# Substitutions in a nanobody against a bacterial cupin domain protein

The starting design is a nanobody (VHH) that sits against strands and loops near the N-terminus of a bacterial cupin domain-containing protein. All structures and binding effects described here are computed, not measured.

Target sequence: MIIDFKKMEATTVPNFKGGEGEYVVKTYLDEQNRIMQGLLPPGASIGMHMHEKNSETYYIISGTGHVVMDDGTEEDFTVGEMHYCPMGHGHTLINRTDSDLVFLGIVSEHHD

Starting design: QVQLQESGGGLVQAGGSLRLSCTTSGFTLGTIPDSWFRQAPGEEREFVGAIFWDGDVTDYADSVKGRFTISRDNAKNTFYLQMNSLKTEDTAVYYCAKQAQVREDGTVYSKTYWGQGTQVTVSS

Here is the predicted structure of the unmutated complex.
């Protein structure tokens, strides 16, 4: 199976998870995974959220992302790098730059 | 095969309430979002609101914020638009929509599917 984001319609989600601005996202969803190509315009963010029964990764395609973890740890990551939020933790994704942040996101479900 | 059907439209006095339903069938892959749109006579179709994922995010047009609420019942394959404090300006044909995943030749992409619409008329 091939997921073709070029043929997917984008969805615009305002204030996602209590973040700033608009999150523009193309999503494949099944019972095991949410697989996304996401875009955060300058100043936009995905707000702090907890992953209680899943985990999330962000891989940067273009731009630089800023992460604040639930424990207050902060990191920047850029093209070719991946942020991993393990199950039991919370995180953000923030674009504090002047260009679009484009990334691949994967939420993996951890079923009992 | 894929179908969306609105119901619950009708005539209501200003200040009243109405609940629209969208019953869906024939979706084989996951969908995001479940949305409501409306079209008044002589106007372009406009966004009313959407519900994303398991309802942890919702979005509404400014003109309906605080008056309209979207909810979902996945067990019944149905999502709803609760309209409160209705105004004459809310008179329109209301459409439900789903953005669904489509598989074609081993490739997955998305397509938006629309219902036929239901008339809501708000009298003064």
């Amino acid at each position: 199976m091939i997921i073709d984001f070029k043929k997917m319609e984008a969805t615009t989600v305002p204030n996602f998870k209590g973040g700033e601005g608009e999150y523009v996202v193309k999503t494949y969803l099944d019972e095991q995974n949410r697989i996304m190509q996401g875009l955060l315009p300058p100043g936009a963010s995905i707000g702090m959220h907890m992953h209680e029964k899943n985990s999330e990764t962000y891989y940067i395609i273009s731009g630089t992302g800023h992460v604040v973890m639930d424990d207050g740890t902060e990191e920047d990551f850029t093209v070719g790098e991946m942020h991993y939020c393990p199950m039991g933790h919370g995180h953000t994704l923030i674009n504090r730059t002047d260009s679009d942040l484009v990334f691949l996101g994967i939420v993996s479900e951890h079923h009992d | 095969q894929v179908q969306l059907q609105e119901s619950g439209g009708g005539l209501v006095q200003a200040g009243g309430s109405l609940r629209l339903s969208c019953t869906t069938s024939g979706f084989t892959l996951g969908t995001i979002p479940d949305s409501w749109f409306r079209q008044a006579p002589g106007e372009e179709r406009e966004f009313v609101g959407a519900i994303f994922w398991d309802g942890d995010v919702t979005d509404y047009a400014d003109s309906v914020k605080g008056r309209f609420t979207i909810s979902r019942d996945n067990a019944k394959n149905t999502f709803y638009l609760q309209m409160n404090s209705l105004k004459t300006e809310d008179t329109a044909v209301y459409y439900c929509a789903k953005q669904a995943q489509v598989r074609e030749d081993g490739t997955v992409y998305s397509k938006t599917y629309w219902g036929q619409g239901t008339q809501v008329t708000v009298s003064s």

Residues are numbered sequentially along each chain, not by an antibody scheme. In CDR3, Gly106 and Val108 form backbone hydrogen bonds with the target strand carrying Ile2 and Asp4, while Gln99, Ser110 and Thr112 hydrogen-bond around target Glu9 and Thr11. CDR2 covers the target's nonpolar Val13, Pro14 and Phe16, and Pro33 of CDR1 rests against target Thr11.

## Trial 1: F52H, Q101Y, T112S

Together, F52H, Q101Y and T112S reduce predicted binding relative to the start. Originally, Phe52 lies against target Thr11 and Val13, Gln101 meets target Tyr28, and Thr112 hydrogen-bonds to target Glu9. The variant cannot be placed reliably, so its contacts offer no explanation.

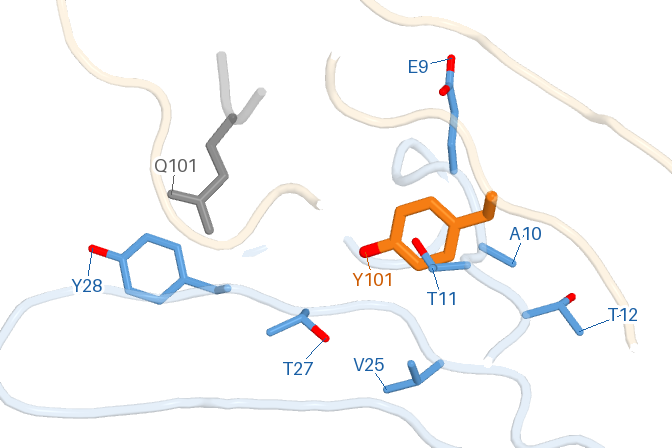
Q101Y laid onto the earlier pose, with the old side chain gray, the new one orange, and target residues including Thr27 and Tyr28 blue. The close-ups each come from a single predicted structure, whose polar contacts are dashed; the text counts only contacts that most of the models share.

## Trial 2: I32F, R103K, T112Q

The combination of I32F, R103K and T112Q comes out behind the start in the prediction. Beforehand, Ile32 grazes target Leu29, Arg103 leans on target Met1, and Thr112 bonds to target Glu9. The new pose is uncertain, and no single substitution can be blamed.

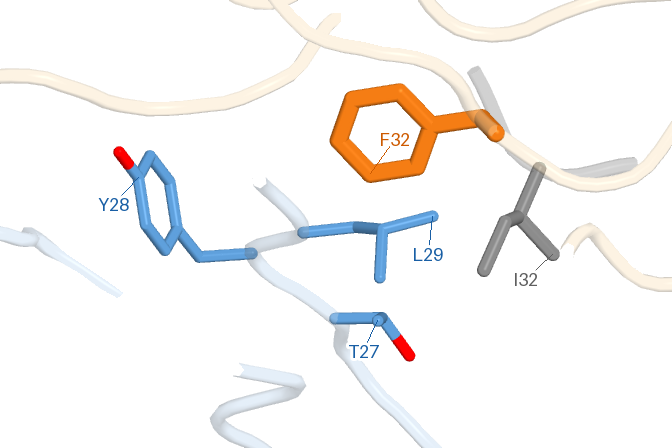
I32F beside target Thr27, Tyr28 and Leu29.

## Trial 3: D59F, Q101L, G106D

D59F, Q101L and G106D give a large predicted gain and are carried forward. In CDR2, Asp59 touches only target Pro14, whereas Phe59 also covers Val13. In CDR3, Leu101 keeps glutamine's contact with target Tyr28 and adds Leu29, while Asp106 retains the backbone bond to target Ile2. Burying more nonpolar surface plausibly explains the gain, although no substitution is tested alone.

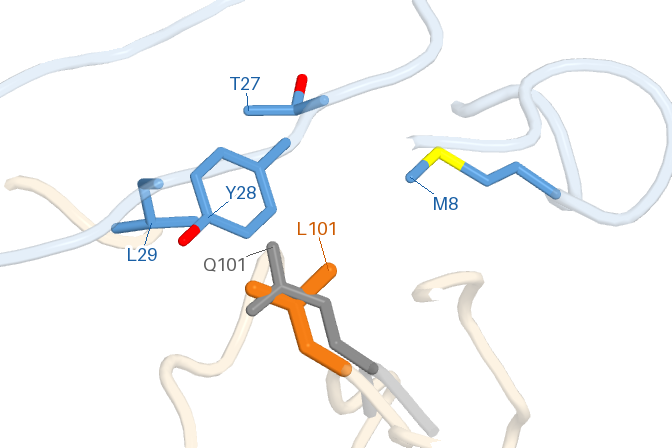
Q101L among target Met8, Thr27, Tyr28 and Leu29.

## Trial 4: F59M, T107N, V108N

With F59M, T107N and V108N, predicted binding is greatly reduced from the best design so far. The substitutions replace the ring over target Val13 and Pro14, the threonine against target Asp4, and the valine against target Met1 and Tyr28. No dependable pose emerges, but polar asparagine may be a poor match for valine's hydrophobic surroundings.

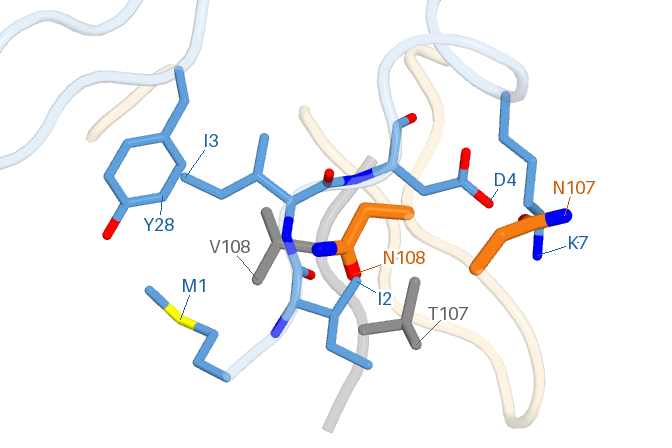
V108N and T107N laid onto the earlier pose, near target Met1, Ile2, Asp4 and Tyr28.

## Trial 5: F59L, L101Y

Pairing F59L with L101Y is strongly disfavored by the calculation, and the variant's placement is unresolved. Leucine may cover target Val13 and Pro14 less fully than phenylalanine, or tyrosine may be too bulky beside target Tyr28 and Leu29.

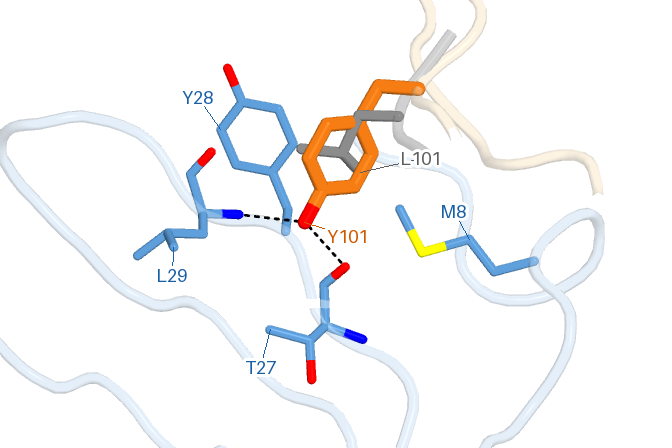
L101Y with target Met8, Thr27, Tyr28 and Leu29.

## Trial 6: F52L, V108W

F52L and V108W produce a large predicted loss. Phe52 reaches target Thr11, Val13 and Phe16 in the best design so far, but Leu52 keeps only Phe16. Trp108 preserves valine's backbone bonds and its contacts with target Met1 and Tyr28. Either thinner packing in CDR2 or the bulk of tryptophan could be responsible.

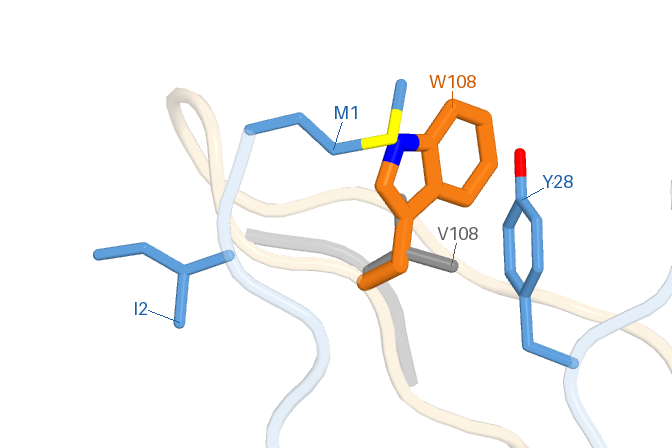
V108W next to target Met1, Ile2 and Tyr28.

## Trial 7: L101W

On its own, L101W comes out far behind in the prediction. Tryptophan still meets target Tyr28 and Leu29 and adds a hydrogen bond to the backbone of target Thr27, while binder Thr107 gains contact with target Ile2. These added contacts do not explain the loss; the large indole may simply fit less comfortably than leucine.

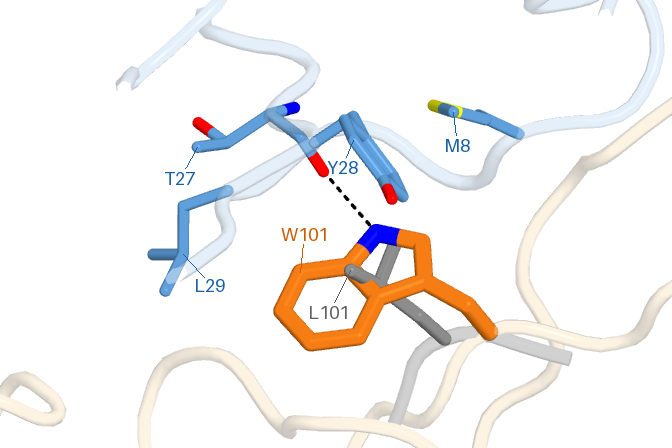
L101W among target Met8, Thr27, Tyr28 and Leu29.

## Trial 8: D54I

The single substitution D54I sharply reduces predicted binding. In the best design so far, Asp54 of CDR2 forms a salt bridge with target Lys17. Isoleucine cannot pair with that charge, which is a likely cause, though the variant has no trustworthy pose to confirm it.

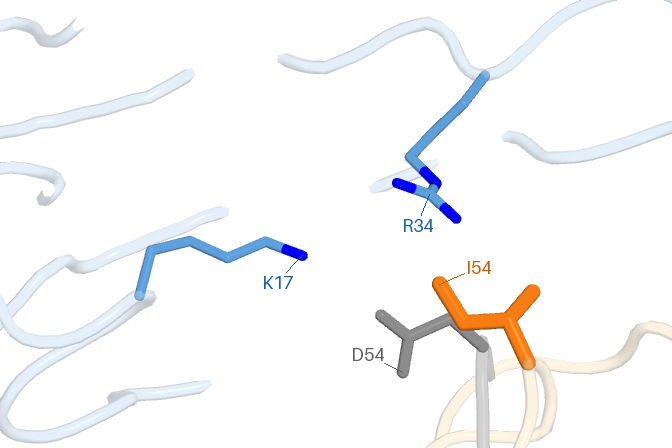
D54I near target Lys17 and Arg34.

## Trial 9: S110F

S110F brings a large predicted loss. Ser110 of CDR3 hydrogen-bonds to the backbone of target Glu9. Phenylalanine has no hydroxyl and needs much more room, so it may disrupt this close approach, but its own position remains uncertain.

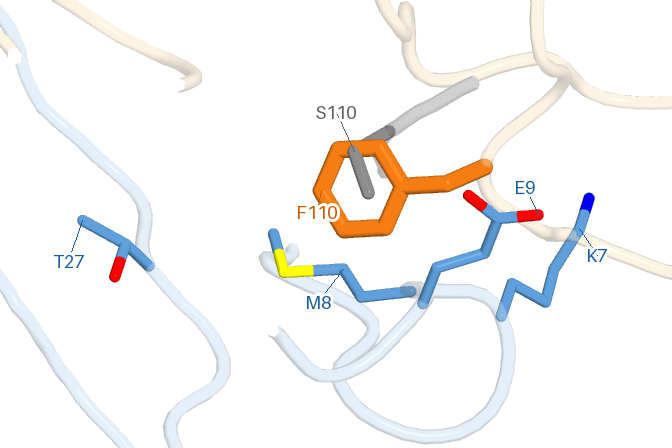
S110F laid onto the earlier pose, beside target Lys7, Met8 and Glu9.

## Trial 10: L101D, Y109A

L101D with Y109A is heavily disfavored by the calculation. Aspartate introduces a charge where leucine meets target Tyr28 and Leu29, and alanine removes the ring lying against target Lys7. Either could be costly, and the variant cannot be positioned with confidence.

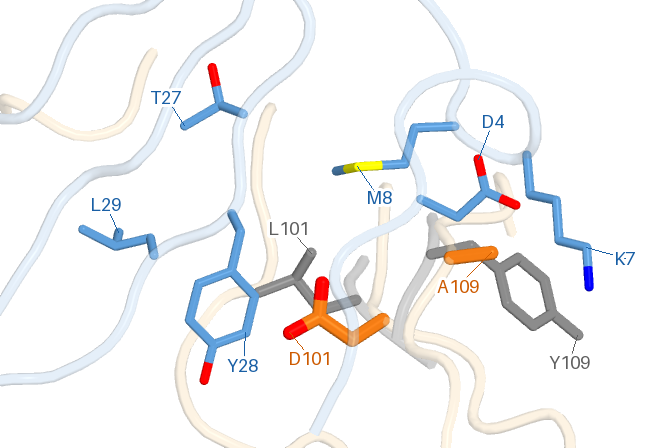
L101D and Y109A with target Lys7, Met8, Tyr28 and Leu29.

## Trial 11: F59V

With F59V alone, predicted binding is greatly reduced. Although the new pose is unreliable, short, branched valine probably cannot span target Val13 and Pro14 as the ring does. This trial isolates the value of Phe59 over a smaller hydrophobic residue.

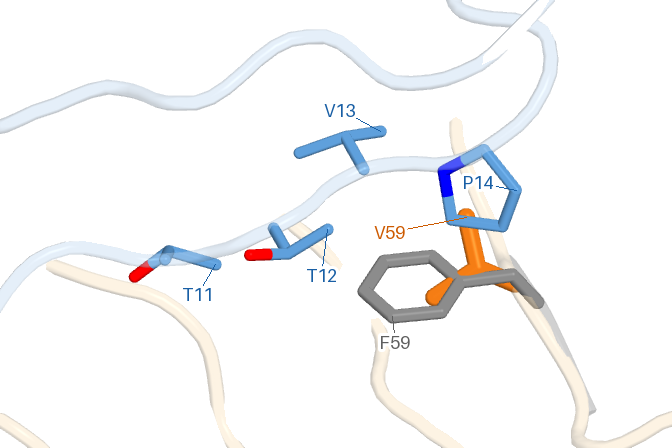
F59V alongside target Thr11, Thr12, Val13 and Pro14.

## Trial 12: F52L, T107V

F52L and T107V improve predicted binding, and both are kept. Of phenylalanine's three target partners, Thr11, Val13 and Phe16, Leu52 retains Val13. Val107 only brushes target Ile2 and Asp4, where threonine rested against Asp4, and binder Leu101 loses target Leu29. These lighter contacts do not account for the gain. Since F52L also appears in trial 6, V108W becomes the likelier cause of that loss.

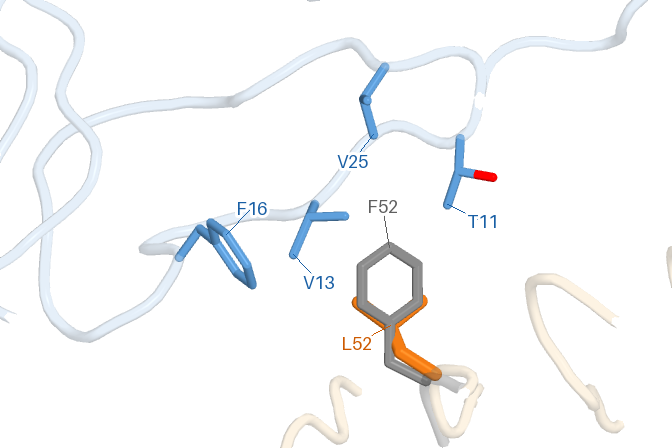
F52L near target Thr11, Val13, Phe16 and Val25.

## Trial 13: T31H, L101W

T31H plus L101W falls far behind the best design so far in the prediction. His31 settles against target Leu29, which threonine only grazes, and Trp101 adds Leu29 and a bond to the target's Thr27 backbone. Binder Leu52 gains target Phe16, while binder Ile32 loses target Thr27. The result echoes trial 7, suggesting that tryptophan is again unsuitable.

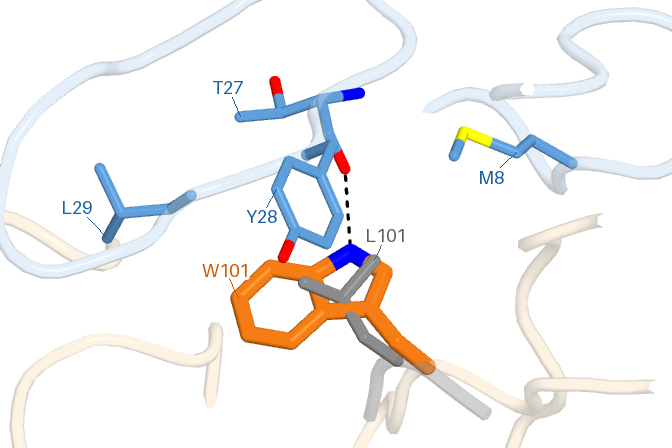
L101W beside target Met8, Thr27, Tyr28 and Leu29.

## Trial 14: L52M, F59I, V108K

Combining L52M, F59I and V108K leads to a large predicted loss, with no clear pose. Two side chains covering target Val13 change at once, and a charge replaces the valine against target Met1 and Tyr28. This fits the earlier losses involving binder positions 59 and 108, without separating their effects.

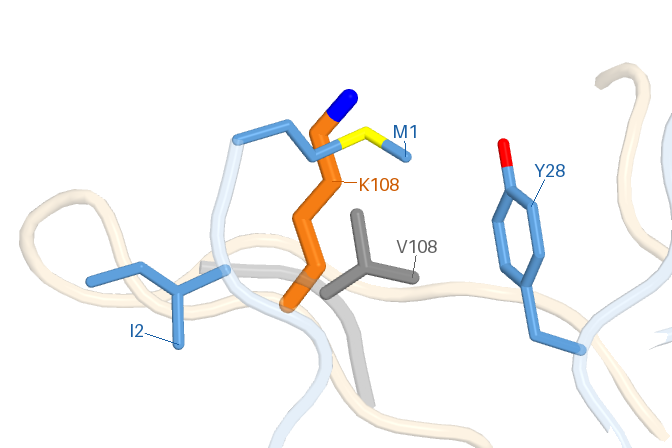
V108K with target Met1, Ile2 and Tyr28.

## Trial 15: L52I

L52I leaves predicted binding essentially unchanged, so leucine stays. Leu52 sits against target Val13, whereas isoleucine only skims Thr11 and Val13. Binder Trp53 gains target Phe16 and Met36, and binder Ser110 gains target Met8, but binder Gln99 loses its bond to the target's Glu9 backbone. These shifts may offset one another.

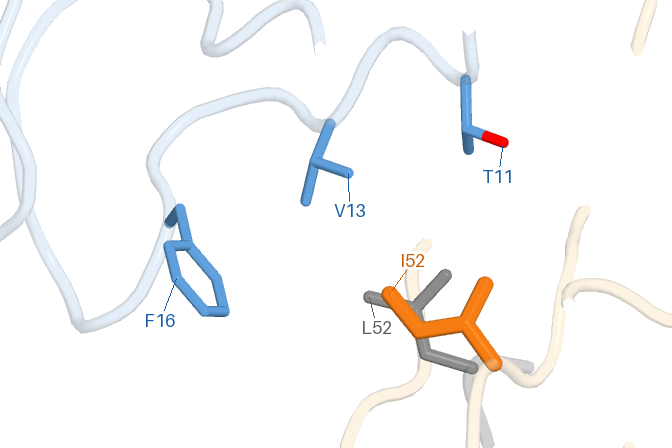
L52I near target Thr11, Val13 and Phe16.

## Trial 16: P33A

P33A comes out ahead in the prediction and is retained. Pro33 by now makes only marginal contact with target Thr11, and alanine has no consistent target partner. The benefit may therefore be indirect, perhaps from freeing CDR1 of proline's backbone constraint.

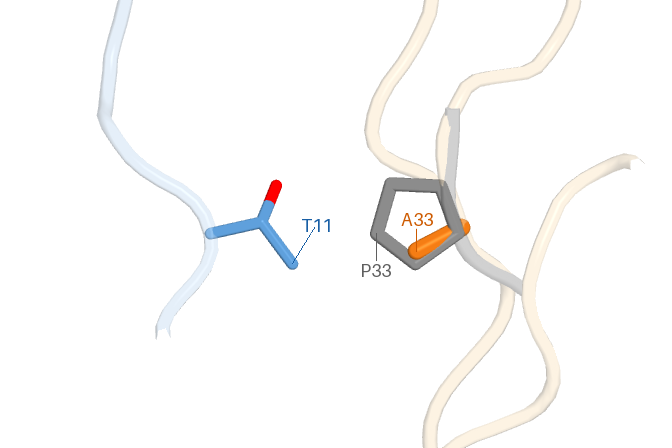
P33A beside target Thr11.

## Trial 17: T31L, W53E, Y109M

T31L, W53E and Y109M together are strongly disfavored by the calculation. Leu31 still only grazes target Leu29, and Met109 keeps target Lys7. Glu53 stays against target Leu29 but trades tryptophan's packing against target Arg34 for a salt bridge. Binder Ser110 gains target Met8, and binder Ile32 loses target Thr27. The charge pair may not repay the removal of two aromatic side chains.

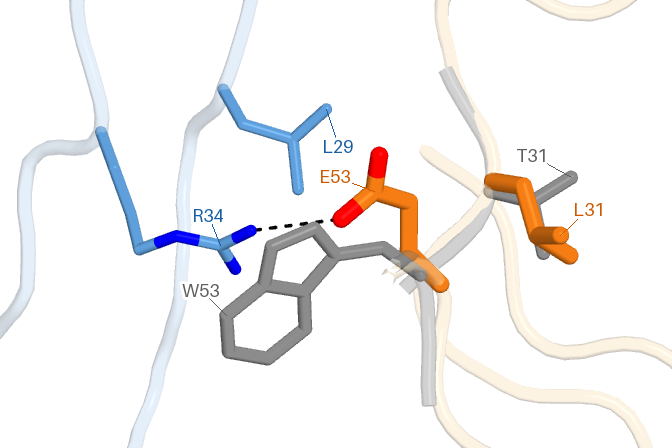
W53E and T31L with target Leu29 and Arg34.

## The design with P33A, F52L, D59F, Q101L, G106D and T107V

The best design overall comes from trial 16. Its predicted binding is greatly improved over the start, and its interface is modelled with confidence.

Final design: QVQLQESGGGLVQAGGSLRLSCTTSGFTLGTIADSWFRQAPGEEREFVGAILWDGDVTFYADSVKGRFTISRDNAKNTFYLQMNSLKTEDTAVYYCAKQALVREDDVVYSKTYWGQGTQVTVSS

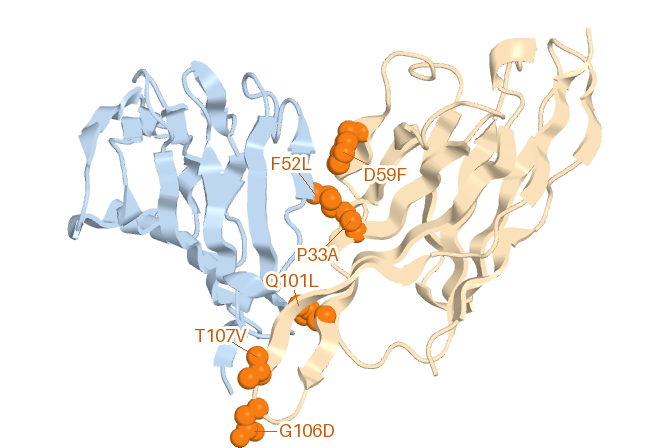
The whole final complex, with the target pale blue, the binder pale orange, and side chains that differ from the start as orange spheres.

## What the predictions favor against this target

The predictions favor a CDR3 that pairs, through the backbone of positions 106 and 108, with target Ile2 and Asp4. Moderately sized hydrophobic side chains suit the adjoining surface: valine at 108 against target Met1 and Tyr28, and leucine at 101 against target Tyr28 and Leu29. Binder Gln99 and Thr112 supply hydrogen bonds around target Glu9 and Thr11, and binder Tyr109 lies along target Lys7.

In CDR2, the favored design has phenylalanine at 59 over target Val13 and Pro14, valine at 57 on target Phe16, and tryptophan at 53 against target Leu29 and Arg34. Leucine and isoleucine serve about equally at 52, and alanine is preferred to proline at 33 in CDR1.

The clearest things to avoid, each tested alone, are tryptophan at 101, valine at 59, phenylalanine in place of Ser110 and isoleucine in place of Asp54. Polar, charged or bulky replacements for Val108 are also disfavored, although that evidence comes only from combined substitutions. On this surface, extra contacts do not by themselves bring a predicted gain.